# Shaping a minibinder against a Streptomyces ANTAR domain protein

The target is an ANTAR domain-containing protein from Streptomyces, and its sequence here may represent just one domain. The binding site is mostly helical, includes a short loop, and mixes nonpolar side chains with polar and positively charged ones.

Target sequence: MDSSPAAGCPQPEAERLRRENRQLRQALASHATVDQAIGVLTVLGRIWPQDGFTVLREVSPHTTTKLTQVAEHVLKHAQGVPPPDELAKELQQAVARHRAQYRTRPHRA

Starting binder, 71 residues: MKLTKEQLELVDEGMEEAKKIVKYYGKDDPAADRESSIAFASQLELTGFSDKEQAAMTKEFYKRLEELLNQ

Modelled complex:
Amino acid sequence: MDSSPAAGCPQPEAERLRRENRQLRQALASHATVDQAIGVLTVLGRIWPQDGFTVLREVSPHTTTKLTQVAEHVLKHAQGVPPPDELAKELQQAVARHRAQYRTRPHRA
Amino acid sequence: MKLTKEQLELVDEGMEEAKKIVKYYGKDDPAADRESSIAFASQLELTGFSDKEQAAMTKEFYKRLEELLNQ
């Protein structure tokens, strides 16, 4: 059911449910995108998944690119589409920092 | 960059959600930062603010989130 024809005056409960549904769908999509990008970074960067998120979080403000867009560029890179030069540089530097830290000591044995 | 009152209210709302997430996982669990960050990013996708405005809101949110995680 498209909400456009009913935009005049939908029932308050129905409108709340549609808004909540849209919010939940967006949250699922955002999570999927970020998690997939973390997976790409663990393979290509040889870093742990929690470091993969940290890479995305660090790169985002340095490049004035929101988190989900950084993640999308990582996914496109896995498909052979290079990111913009500044984003690529920041991603490579962040991955390198976390790869070096990974080597210093394994987590609990 | 100056955030409008509306934008600051949304950052405040994001921080209220982040506090719940941090309480659930604990400050030392990496999930606290990750889930709080994704939740705010997801909320921003539903706004009509420009990319520049969203980046500024994100910067303010990360500043507050870092303060919360280091309390």

All structures and outcomes described here are model predictions, not experimental results.

Binder helix 2 supplies most of the starting interface, while helix 3 reaches target R57 and K66. Each variant makes one substitution in the working design, the best binder so far, and replaces it only if predicted to be better.

## Helix 2 near target F53

The first substitution, R34->F, replaces a binder arginine that rests against target F53. Should it be adopted, the target is predicted to be held about as tightly as before. The phenylalanine keeps that contact and adds target H31 and V34, but the extra packing brings no evident advantage, and R34 stays.

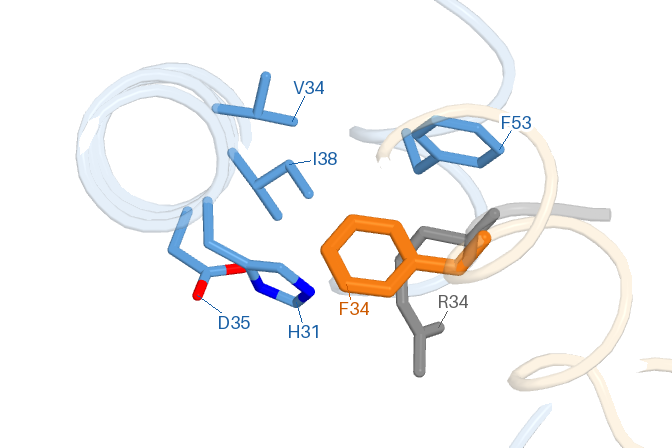
R34->F, with the old side chain in gray, the new one in orange, and target H31, V34, D35, I38 and F53 in blue. Dashes in these pictures mark polar contacts in a single prediction; some don't hold up in repeat predictions, and the text doesn't count them.

D33->Y changes an aspartate that lies against target R57 and forms a salt bridge with it. The variant gives a predicted loss of affinity. The tyrosine cannot be placed reliably, but removing the arginine's charge partner is a plausible cause.

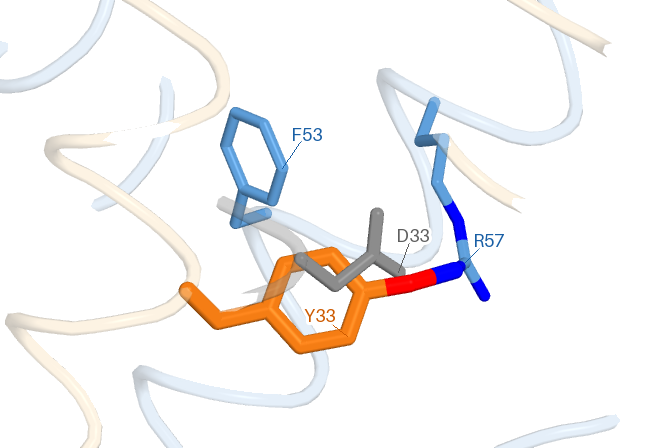
D33->Y beside target F53 and R57.

I38->A shortens a side chain nestled among target S30, H31 and V34. With the working design as the baseline, it lowers predicted affinity. No dependable pose emerges; alanine is probably too small to cover the surface that isoleucine buries.

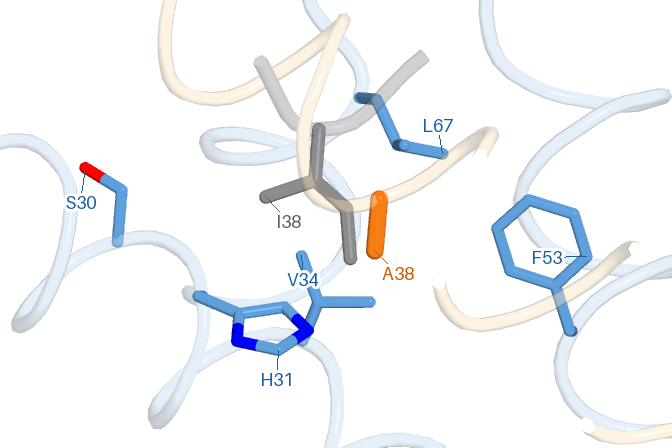
I38->A with target S30, H31, V34, F53 and L67.

## Helix 3, from target R57 to Q69

D51->Y replaces an aspartate that only grazes target K66 and Q69. With this substitution, the target is expected to be held more weakly. The tyrosine's placement is uncertain, so contacts cannot explain the result, although a negative charge near the lysine may be useful.

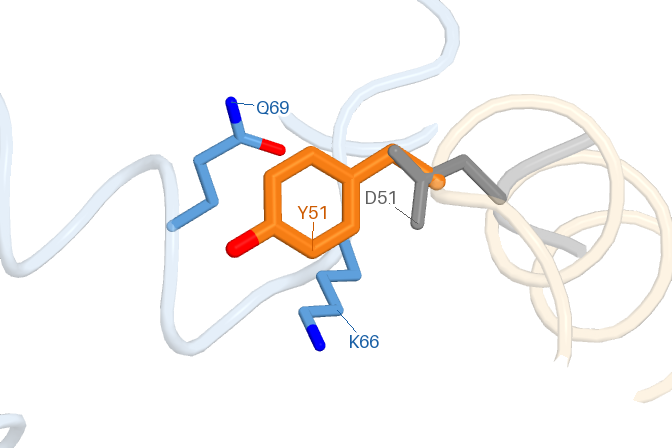
D51->Y near target K66 and Q69.

E66->D shortens a binder glutamate that has no consistent contact with the target. The result is a predicted gain in affinity, and the variant becomes the working design. Binder D66 forms a salt bridge with target R57, and binder D51 gains a hydrogen bond to target Q69. The shorter side chain may hold the same charge in a better position.

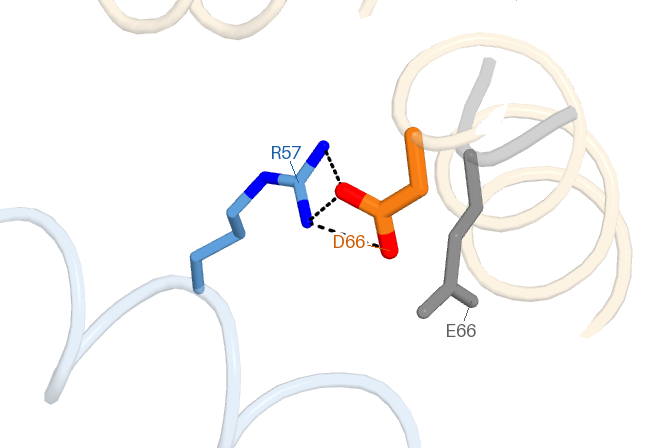
E66->D with target R57.

T58->Q lengthens a residue that merely brushes target S60. Against the working design, it raises predicted affinity greatly and is carried forward. Binder Q58 lies along target K66 and hydrogen-bonds to the backbone of target L67, while binder D51 settles against target Q69. Glutamine seems to have the reach that threonine lacks, and a backbone partner offers its amide a relatively fixed anchor.

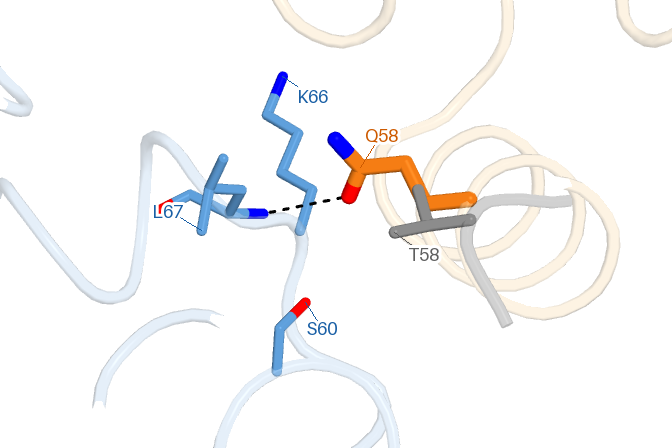
T58->Q with target S60, K66 and L67.

Q58->S exchanges that glutamine, with its contacts to target K66 and L67, for a small polar residue. Should serine be adopted, the modelled hold on the target becomes far weaker. It makes no lasting contact, which suggests that polarity is of little use here without length. Q58 stays.

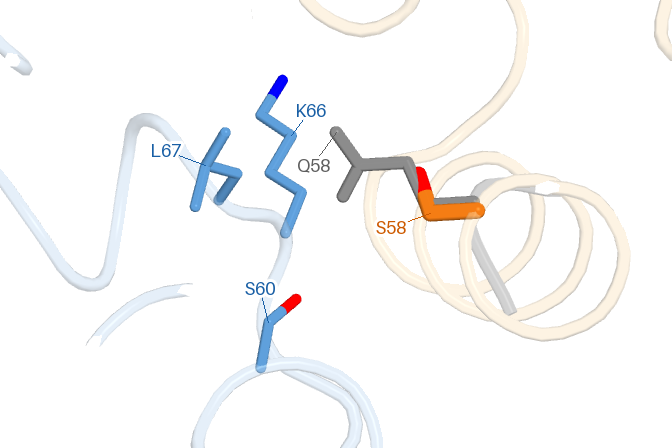
Q58->S beside target S60, K66 and L67.

## Along the face of helix 2

D33->W replaces the aspartate that now touches target F53 while pairing with target R57. This variant shows a predicted affinity loss. Tryptophan leans on the arginine but cannot form the salt bridge, and binder Y62 loses contact with target P61. As with tyrosine, an aromatic ring appears to be a poor exchange for the charge.

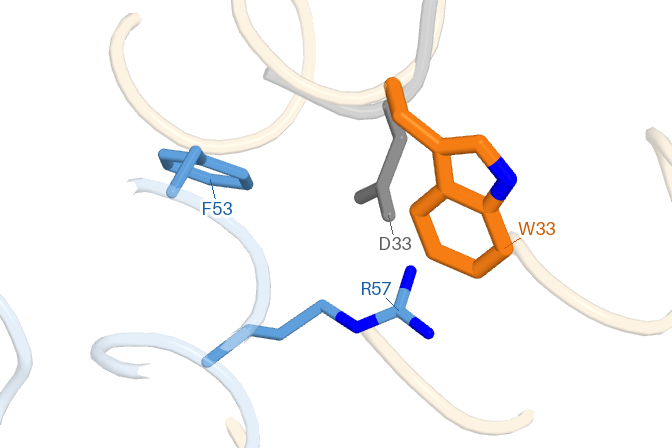
D33->W with target F53 and R57.

S42->G removes a side chain that fits against target Q26 and A27 and hydrogen-bonds to the latter's backbone. Relative to the working design, computed affinity falls. Glycine only skims target Q26 and S30; elsewhere, binder Q58 gains packing with target L67 and binder D33 leaves target F53. Lost local packing and glycine's low helix propensity may both contribute.

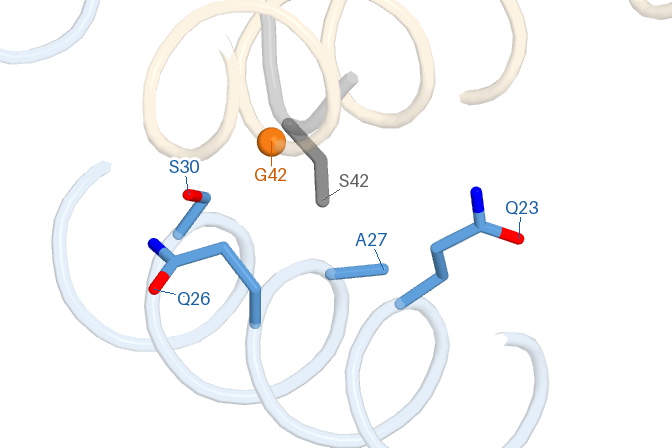
S42->G near target Q23, Q26, A27 and S30.

S42->D puts a charge in the same serine's place against target Q26 and A27. If it is adopted, the target is predicted to be held much more weakly. Aspartate hydrogen-bonds to target S30, but binder E45 loses its hydrogen bond to target T68, and binder L46 separates from target Q26. A carboxylate is costly to bury and probably disturbs this close fit.

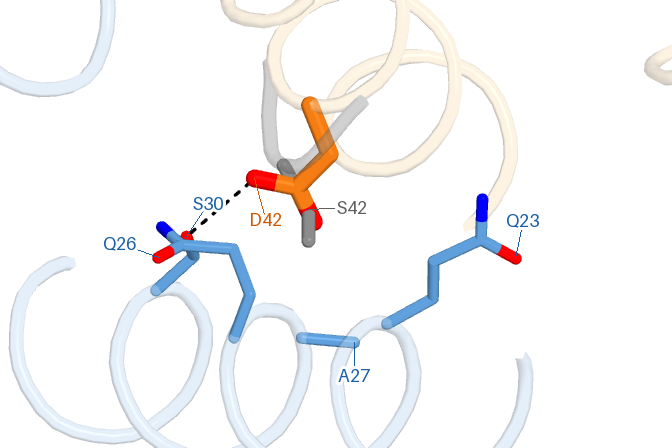
S42->D with target Q23, Q26, A27 and S30.

## The target helix bearing F53, R57 and P61

Y62->F removes the hydroxyl from a helix 3 ring that rests on target R57 and P61. The variant brings a predicted affinity gain and becomes the working design. Phenylalanine keeps both partners, while binder Q58 gains packing with target L67 and binder D33 loses it with target F53. The ring's contacts do not explain the gain, though it may help to avoid partly burying a hydroxyl.

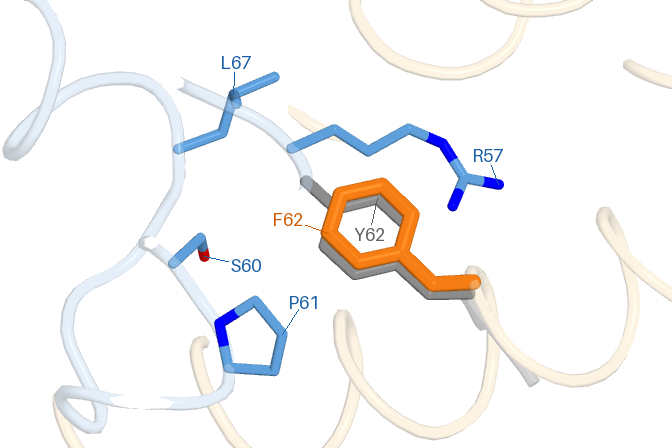
Y62->F with target R57, S60, P61 and L67.

S37->M enlarges a helix 2 serine that sits against target F53. With the working design as the baseline, predicted affinity drops sharply. Methionine touches both target F53 and R57, but its bulk may prevent the helices from meeting closely.

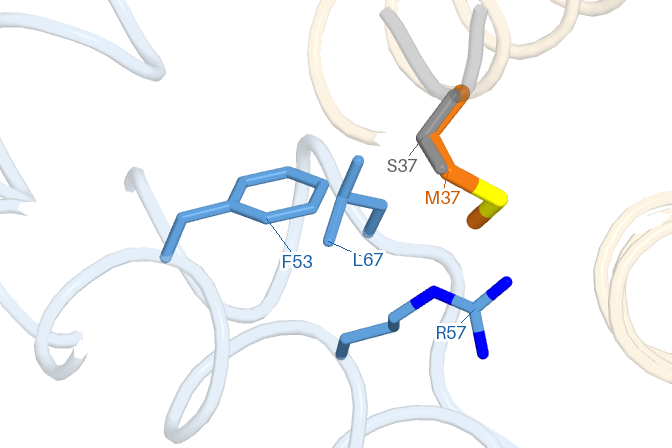
S37->M beside target F53, R57 and L67.

## The middle of helix 2

S42->A takes the hydroxyl from a serine that now contacts target Q26 and A27 and hydrogen-bonds to the backbone of each. Should alanine be adopted, the target is expected to be held about equally tightly. The packing survives without the hydrogen bonds, suggesting that a snug fit matters more than the hydroxyl. The working design keeps S42.

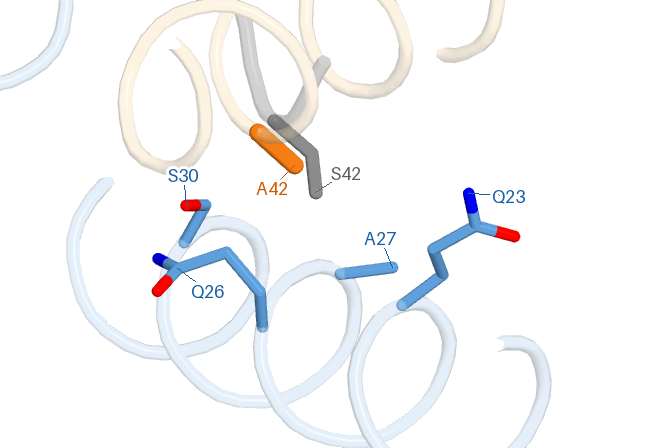
S42->A with target Q23, Q26, A27 and S30.

S42->Y introduces an aromatic ring where serine meets target Q26 and A27. The variant gives a large predicted loss of affinity. Tyrosine makes only glancing contact with target Q23, A27 and S30, while binder E45 and L46 lose packing with target Q26 and Q23, respectively. The ring probably has no room and displaces its neighbours.

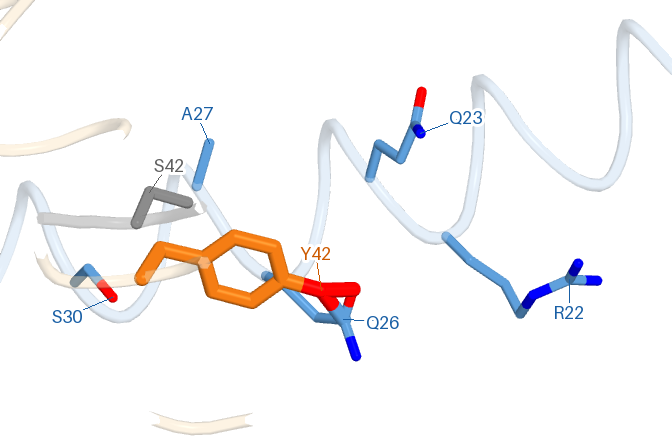
S42->Y near target R22, Q23, Q26, A27 and S30.

S37->I swaps the serine beside target F53 for a branched, nonpolar residue. Compared with the working design, it lowers predicted affinity steeply. Its pose is unresolved, but together with methionine it suggests that this position has little spare space.

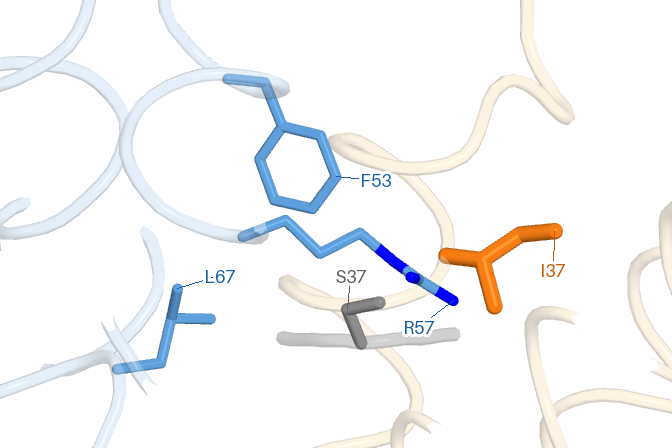
The S37->I variant laid onto the earlier design's pose, with target F53, R57 and L67.

I38->H places a polar ring where isoleucine meets target S30, H31 and V34. With histidine, the predicted hold on the target is far weaker. It touches target H31 and V34 and hydrogen-bonds to the former, but binder E35 loses both its hydrogen bond and its packing with target H31. Binder S42 also loses packing with target Q26, although binder D51 gains it with target K66. Histidine seems to displace an existing partner while fitting the patch less well than isoleucine.

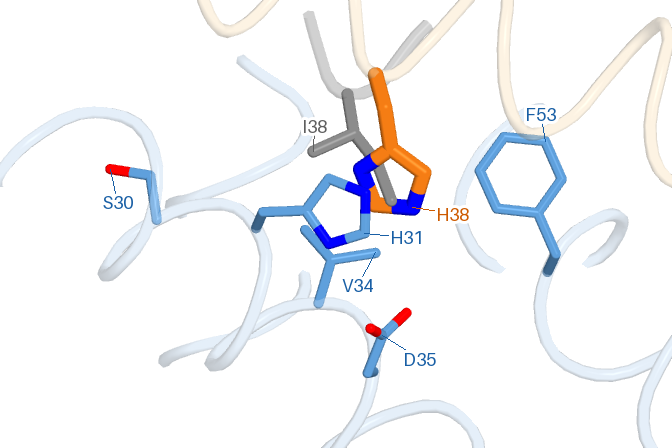
I38->H with target S30, H31, V34, D35 and F53.

S42->Q puts a longer polar side chain in place of the serine bonded to target Q26 and A27. The outcome is a predicted affinity loss. Glutamine retains the packing and backbone hydrogen bond with target A27, but binder I38 parts from target S30 and binder L46 from target Q26. New contacts elsewhere, including binder L46 with target L24, apparently do not offset the disturbed fit.

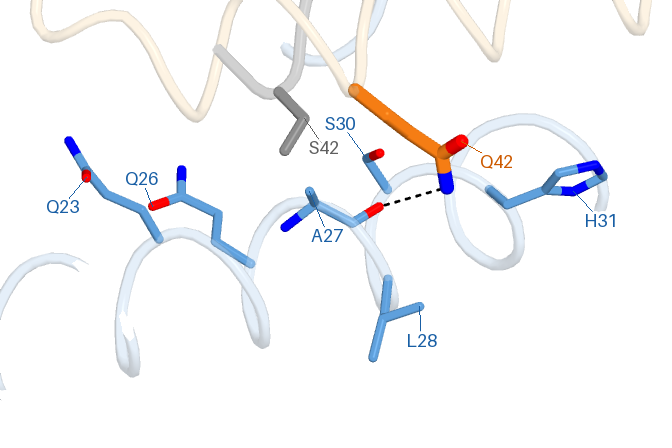
S42->Q with target Q23, Q26, A27, L28, S30 and H31.

## The whole interface

The best design carries E66->D, T58->Q and Y62->F, all in helix 3, and is predicted to bind far better than the starting binder.

Final sequence: MKLTKEQLELVDEGMEEAKKIVKYYGKDDPAADRESSIAFASQLELTGFSDKEQAAMQKEFFKRLDELLNQ

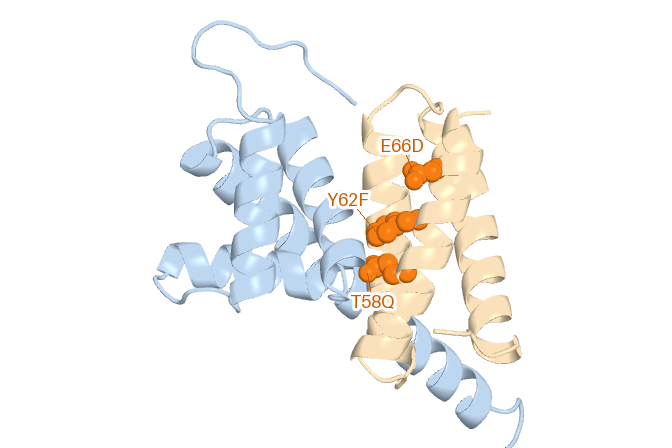
The final complex, with the target in pale blue, the binder in pale orange, and side chains that differ from the start as orange spheres.

On binder helix 2, the predictions favor a close fit: a small residue at position 37 against target F53, isoleucine at 38 against target S30, H31 and V34, and serine or alanine at 42 against target Q26 and A27. Binder E35, E45 and L46 support this face, although they are not themselves varied.

On helix 3, they favor a glutamine at 58 that reaches the backbone of target L67, and phenylalanine at 62 over target R57 and P61. Acidic residues complement the site's positive charges, with binder D33 and D66 pairing with target R57, and binder E45 and D51 with target K66.

The predictions disfavor aromatic replacements for binder D33 or D51, bulk at 37, alanine or histidine at 38, and a short side chain at 58. At 42, they disfavor glycine, a negative charge and large side chains. A new contact appears to help only when the surrounding fit is preserved.